User: A tyrosine on a helix of my target, a protein-serine/threonine phosphatase from Mucoromycota, lies against the CDR3 loop of a nanobody. What else do they share at the interface?

The target sequence: MRRQMQEILPGLFLGPYSCSKDLELLQQNAITHIVSIRDSSEKKILRPRFPEHFQYFEIEVSDSPNERLIPHFPQAKSFIDNALYNGGRVFVHCNGGISRSPAFVVAYVMETVKMDYQQAYSYVQNRRFCMNPNEGFKVQLKEYEPIYSARDSISGHQYTPGEIERQAVRRPAPDDDDP

The starting nanobody: QVQLQESGGGLVAAGGSLRLSCAASGNLRRFLVAGWYRQAPGKERELVASIFVTDKTNYADSVKGRFTISRDNAKNTVYLAMASLKPEDTAVYYCAAARVLRSGLGVDQPERYRYWGQGTQVTVSS

Folding the sequences together gives this model.
Amino acid sequence: MRRQMQEILPGLFLGPYSCSKDLELLQQNAITHIVSIRDSSEKKILRPRFPEHFQYFEIEVSDSPNERLIPHFPQAKSFIDNALYNGGRVFVHCNGGISRSPAFVVAYVMETVKMDYQQAYSYVQNRRFCMNPNEGFKVQLKEYEPIYSARDSISGHQYTPGEIERQAVRRPAPDDDDP
Amino acid sequence: QVQLQESGGGLVAAGGSLRLSCAASGNLRRFLVAGWYRQAPGKERELVASIFVTDKTNYADSVKGRFTISRDNAKNTVYLAMASLKPEDTAVYYCAAARVLRSGLGVDQPERYRYWGQGTQVTVSS
């Protein structure tokens, strides 16, 4: 369980760094994008292993209760959303896949699916039982719901005029179709 | 290619019930979200109900307590059970689904859905 990666939402995977070193595994799951969460002391060890194969988004945070996660959630969500929209598949990891990367995935599920903290936490934990964000991260996840709800009410969910007028009826992403 | 086909619409008296079905030609489990939209004459298309792959449901305020969305993955079908129907519920009802949601739009915005059915008419008489 803990040394494997799990699919949490269609095309979104969560797991440990050891999976990010396994090119065959990543290709078997059609991974195209990797979110790598590590602190400054881990940069050498948790470096991108296959930069010619995958697009990487690196987030520098430590596994400390005092580490601020909330400022990073919007950029992580934008990266994941854009990857999935363009037919990609995303693997999110930290070192062990136990604290930092599960916190980011829980936040993503909360905001994307409109689940509260307890619902999203349970949903992700049922798929990766070993997840256990530190207590500071759990507090921040609970605090995040009103933050993105307020952002959506004011301006964070408004679309740019003109972006919608064009119907995107070109070819769908072929690897998303299920015959 | 995924295709969506609605059925179950028709004419019903106020206070009555209908059940709409949306059959998908592809694997429903691969969609992040599926839902029902409606459009009355002269009005914009509005969300009625949606259901995520996580089983999380969302309802428009105007239908809460009267409508229930559900999903049967084995039959690749999404349902909308409508009870206590009102003349204001008269509209063309559309099934919609998305494997992913478009960035920059709210989850309820119709522009975020890639796949749409052709619609089924529901008419509620006084």

Model: Every structure and binding effect here is computed, not measured. Numbering runs sequentially along each chain, without an antibody scheme.

That tyrosine is the target's Tyr85, and CDR3 also reaches its Leu84 and Tyr159. CDR2 covers the target's Pro10, Val113, Met115 and Tyr123, while CDR1 meets its Leu9 and Asp178. This nanobody is the first template, meaning the best design so far, from which each mutant is made.

User: Does a CDR1 mutant with Gly26 to Asn, Arg30 to Glu and Leu32 to Ala bind more tightly or more loosely?

Model: Far more loosely, by prediction, so the template stays. In the template, Gly26 grazes the target's Asp178, Arg30 forms a salt bridge with it, and Leu32 rests on the target's Leu9. The mutant has no reliable pose. Glutamate could repel the aspartate and alanine offers less hydrophobic surface, but the effects cannot be separated.

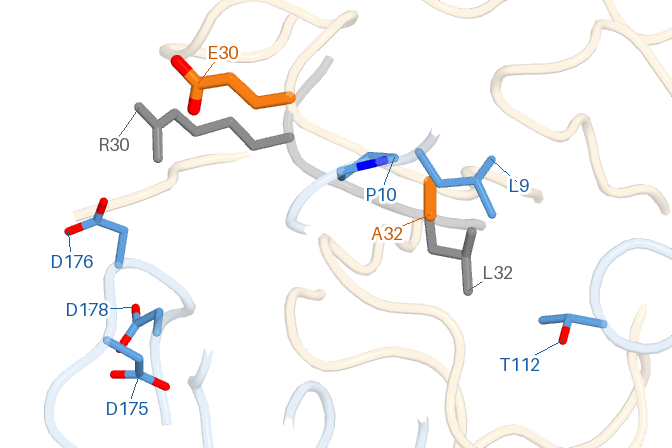
Arg30 to Glu and Leu32 to Ala near the target's Leu9 and Asp178, with old side chains gray, new ones orange and target residues blue. The close-ups each come from a single predicted structure, whose polar contacts are dashed; the description keeps to bonds found in a majority of the models.

User: Is Leu28 to Ile, in CDR1, deleterious to binding?

Model: No, it is predicted to be neutral, and Leu28 remains. Neither isomer keeps a lasting contact with the target, so moving the branch point presumably matters little.

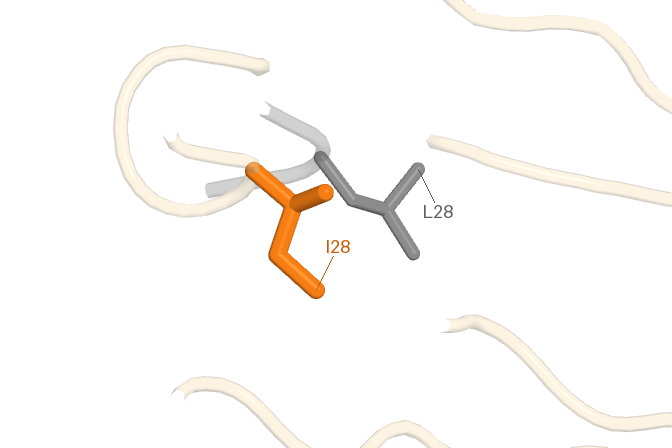
Leu28 to Ile, with no target residue near enough to draw.

User: Could Val100 to Ala, in CDR3, give a tighter hold?

Model: Yes, the predicted hold is tighter, and this mutant becomes the template. Both side chains lie against the target's Leu84 and Tyr85, but the binder shifts. Alanine's single methyl group may let the loop settle more comfortably against that helix.

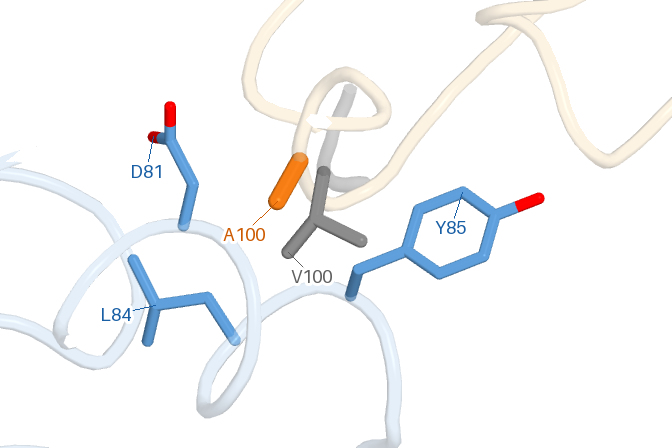
Val100 to Ala beside the target's Asp81, Leu84 and Tyr85.

User: What is the net effect of Arg30 to Ser in CDR1, with Ala100 to Leu and Arg114 to Ser in CDR3?

Model: A large predicted loss, so none is kept. In this template Arg30 only brushes the target's Pro10, as does serine. Leu100 still meets the target's Leu84 and Tyr85. The binder's Arg114 lies against Tyr85 and hydrogen-bonds to its backbone, whereas serine just grazes the target's Ala173. The pose moves, bringing the binder's Lys56 against the target's Lys114. Crowding by leucine or the lost arginine contacts could each contribute.

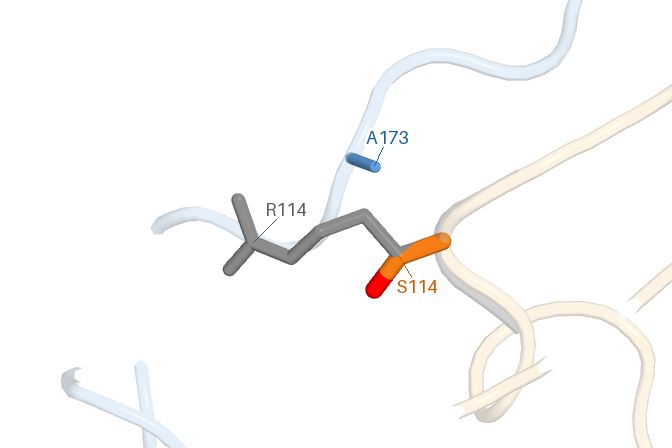
Arg114 to Ser near the target's Ala173, with the old binder overlaid on the new pose.

User: With only Arg114 to Asn, is binding tighter or looser?

Model: Neither; the modelled binding is about the same, and arginine stays. The binder repositions, and asparagine loses the hydrogen bond, keeping only a faint touch on the target's Tyr85. That bond therefore seems dispensable, which casts more suspicion on Leu100 in the previous mutant.

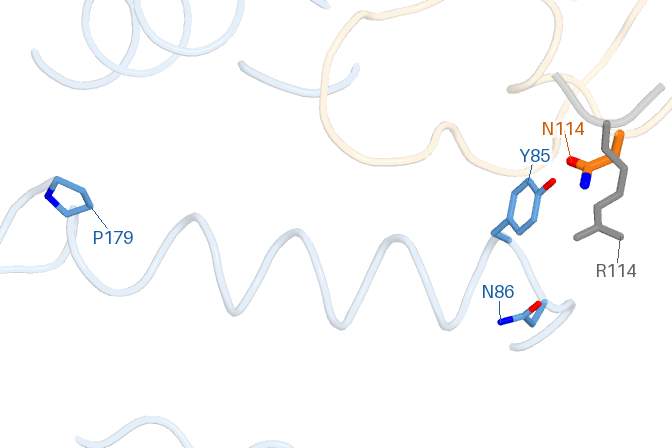
Arg114 to Asn near the target's Tyr85 and Asn86.

User: Does Leu101 to Ile, in CDR3, harm binding?

Model: No, the computed effect is neutral, and the template is unchanged. Leucine skims the target's Asp81 and Tyr85; after a shift in pose, isoleucine skims its Asp81 and Thr112. Trading one glancing contact for another apparently changes little.

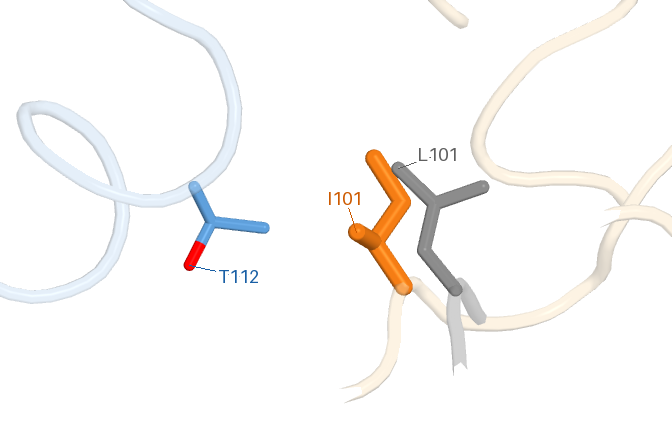
Leu101 to Ile near the target's Thr112, with the old binder overlaid on the new pose.

User: Could Leu32 to Tyr, in CDR1, tighten the hold?

Model: No, a much looser hold is expected, so Leu32 stays. Leucine sits on the target's Leu9. Tyrosine keeps that contact, adds the target's Pro10 and Thr112, and hydrogen-bonds to the Pro10 backbone. The binder's Leu101 also comes against Thr112. These gains do not explain the loss, though the larger ring may push the binder into a poorer orientation.

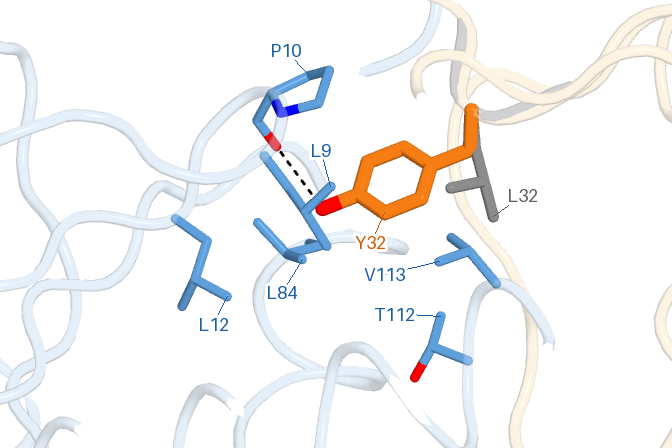
Leu32 to Tyr by the target's Leu9, Pro10 and Thr112, with the old binder overlaid on the new pose.

User: What is the net effect of Arg30 to Ser and Phe31 to Leu in CDR1, with Ser103 to Pro in CDR3?

Model: A predicted gain in binding, and all three enter the template. Positions 30 and 31 hardly reach the target's Pro10 before or after. Ser103 only brushes the target's Ser78, Asp81 and Asn82, while in the new pose proline nestles against its Asp81, Asn82 and Tyr85. Proline can stiffen a loop and suits aromatic neighbours, making it a plausible contributor, although this mutant cannot apportion the credit.

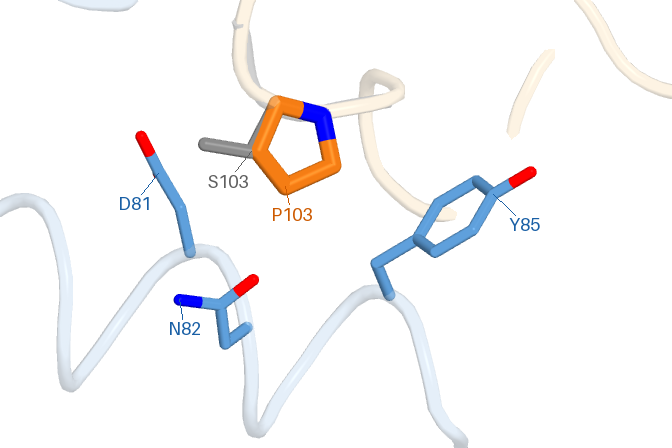
Ser103 to Pro by the target's Asp81, Asn82 and Tyr85, with the old binder overlaid on the new pose.

User: Does Pro103 to Gln bind more tightly or more loosely than this template?

Model: Much more loosely in the prediction, so proline remains. The binder moves, and glutamine touches the target's Ser78 and Asp81, hydrogen-bonding to Ser78 but giving up Asn82 and Tyr85. One polar bond seems a poor exchange for proline's fit and rigidity.

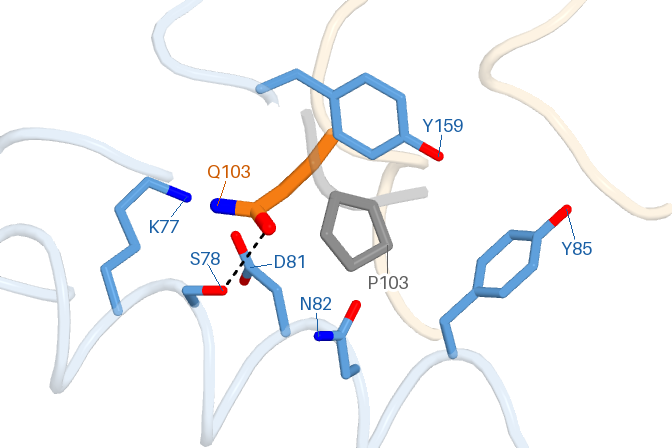
Pro103 to Gln near the target's Ser78, Asp81, Asn82 and Tyr85.

User: Is Phe52 to Ile in CDR2, with Arg102 to Gly and Glu111 to Asn in CDR3, deleterious?

Model: Yes, it is predicted to be severely so, and the template stands. Phe52 presses on the target's Val113 and Arg102 on its Tyr85, but their replacements make only glancing contacts. Position 111 loses a faint touch on the target's Pro172.

As the pose changes, the binder's Leu32 leaves the target's Leu9, and its Thr54 and Lys56 leave Val113. The binder's Leu105 and Val107 gain backbone hydrogen bonds to the target's Lys77 and Thr112 respectively, and Val107 meets Val113. These apparently cannot offset the lost packing, though no one replacement can be blamed.

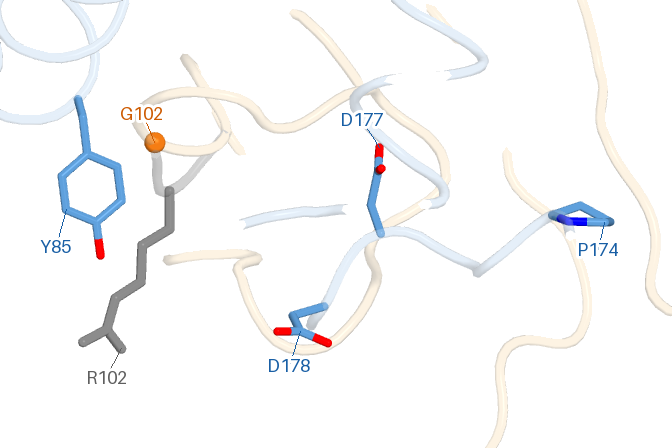
Arg102 to Gly near the target's Tyr85, Pro174, Asp177 and Asp178.

User: Could Pro103 to Asn give a tighter hold?

Model: No, the computed hold is looser, and proline is retained. Like glutamine, asparagine shifts the pose, lies against the target's Ser78 and Asp81, and hydrogen-bonds to Ser78. The loss is smaller, but both amides abandon the target's Tyr85, suggesting that this position benefits from reaching the ring.

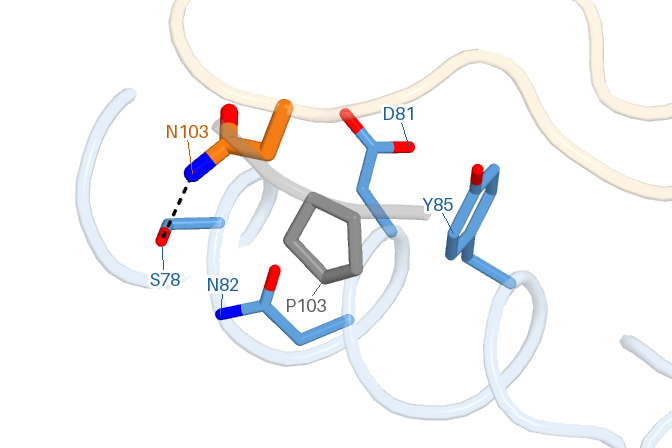
Pro103 to Asn near the target's Ser78, Asp81, Asn82 and Tyr85.

User: What is the net effect of Gln109 to Arg, in CDR3?

Model: A net gain in predicted binding, making this mutant the template. The pose shifts, yet neither residue holds a persistent contact with the target, so direct contacts offer no explanation. The added positive charge might act at a distance or alter the loop's shape.

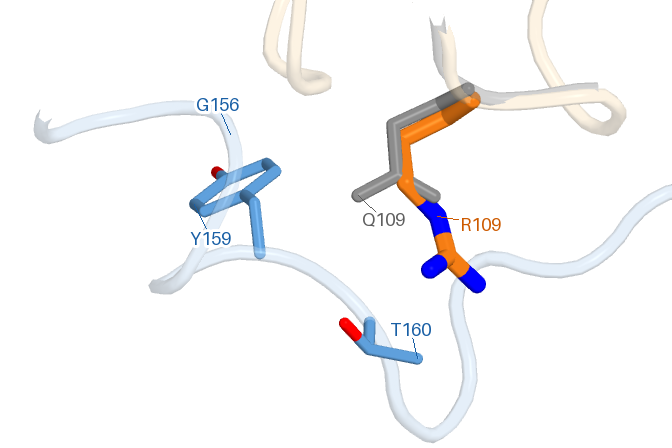
Gln109 to Arg near the target's Gly156, Tyr159 and Thr160, with the old binder overlaid on the new pose.

User: With Ala34 to Val in CDR1, plus Ala100 to Thr and Pro103 to Ala in CDR3, is binding tighter or looser?

Model: Far looser, as modelled, and none carries forward. Position 34 stays clear of the target. Thr100 still meets the target's Leu84 and Tyr85, but with a branched shape like valine's. Ala103 keeps the target's Asp81 and loses proline's contact with Tyr85. The binder also moves, parting its Lys56 from the target's Met115 and its Val107 from the target's Asp152. This fits the earlier trends at 100 and 103 without isolating either.

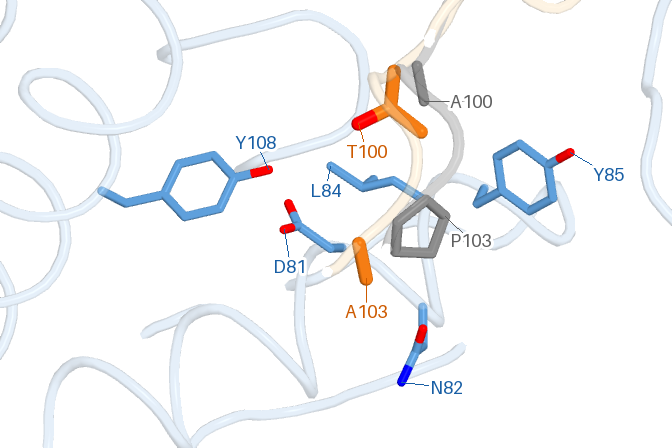
Ala100 to Thr and Pro103 to Ala beside the target's Asp81, Leu84 and Tyr85.

User: Is Arg99 to Asp, in CDR3, deleterious?

Model: No, it is expected to be neutral, and arginine stays. Arg99 forms a salt bridge with the target's Asp177 in the starting design, but has no stable partner in this template. Aspartate finds none either, despite a shift in pose, which probably explains why the charge reversal is tolerated.

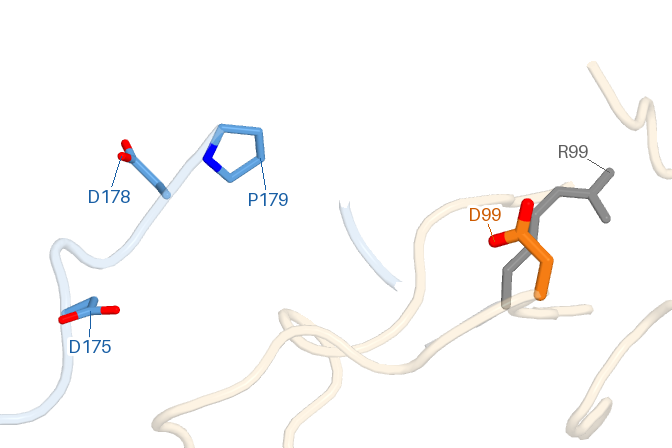
Arg99 to Asp near the target's Asp175, Asp178 and Pro179.

User: Could Glu111 to His, in CDR3, strengthen the hold?

Model: No, the predicted hold is weaker, so Glu111 remains. Neither side chain engages the target consistently. The pose changes and the binder's Pro103 regains the target's Asn82, which leaves the loss unexplained. Glutamate may help shape the loop.

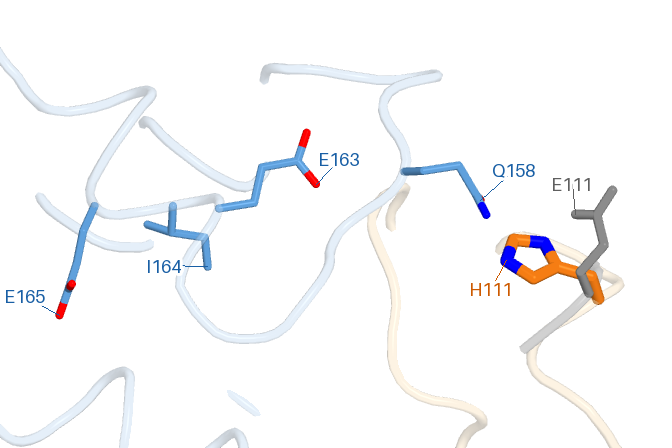
Glu111 to His near the target's Gln158, Glu163 and Glu165.

User: What is the net effect of Thr54 to Phe, in CDR2?

Model: A large loss in computed binding, and threonine stays. Thr54 fits against the target's Val113, Met115 and Tyr123. Phenylalanine keeps these and adds the target's Leu9, but displaces the binder. Although the patch is hydrophobic, it may lack room for a ring.

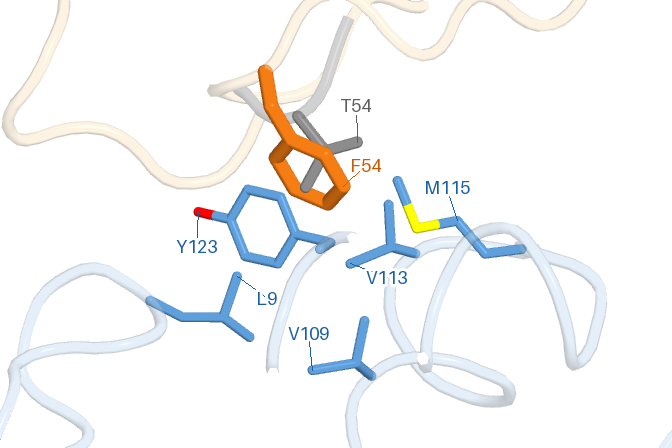
Thr54 to Phe among the target's Leu9, Val113, Met115 and Tyr123.

User: Which design is best overall, and what does this target want?

Model: The template carrying Arg30 to Ser, Phe31 to Leu, Val100 to Ala, Ser103 to Pro and Gln109 to Arg is best. Its predicted binding is far better than the starting design's, with a confidently modelled interface.

Its sequence: QVQLQESGGGLVAAGGSLRLSCAASGNLRSLLVAGWYRQAPGKERELVASIFVTDKTNYADSVKGRFTISRDNAKNTVYLAMASLKPEDTAVYYCAAARALRPGLGVDRPERYRYWGQGTQVTVSS

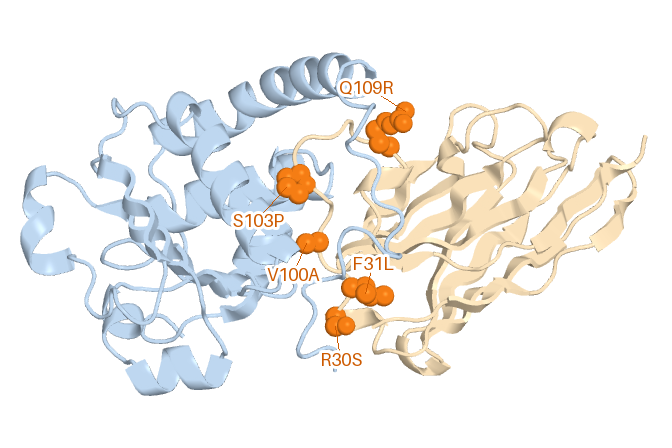
The whole final complex, with the target pale blue, the binder pale orange and side chains that differ from the start as orange spheres.

The predictions favor a close fit around the target's Tyr85: a small alanine at binder position 100 and a proline at 103, with Arg102 alongside also forming a salt bridge to the target's Glu165. On the hydrophobic patch, they favor Leu32 against the target's Leu9 and a compact Thr54 against its Val113, Met115 and Tyr123. The binder's Phe52, Val53 and Lys56 complete that side, while its Leu105 meets the target's Tyr159 and its Val107 and Asp108 engage the target's Lys114, though none of these is tested alone. Arg109 and Glu111 are preferred for reasons the contacts do not reveal.

The predictions disfavor aromatic rings at binder positions 32 and 54, amides at 103 and probably anything bulkier than alanine at 100. Here they reward side chains that fit the available space, and extra contacts alone are no guarantee of a gain.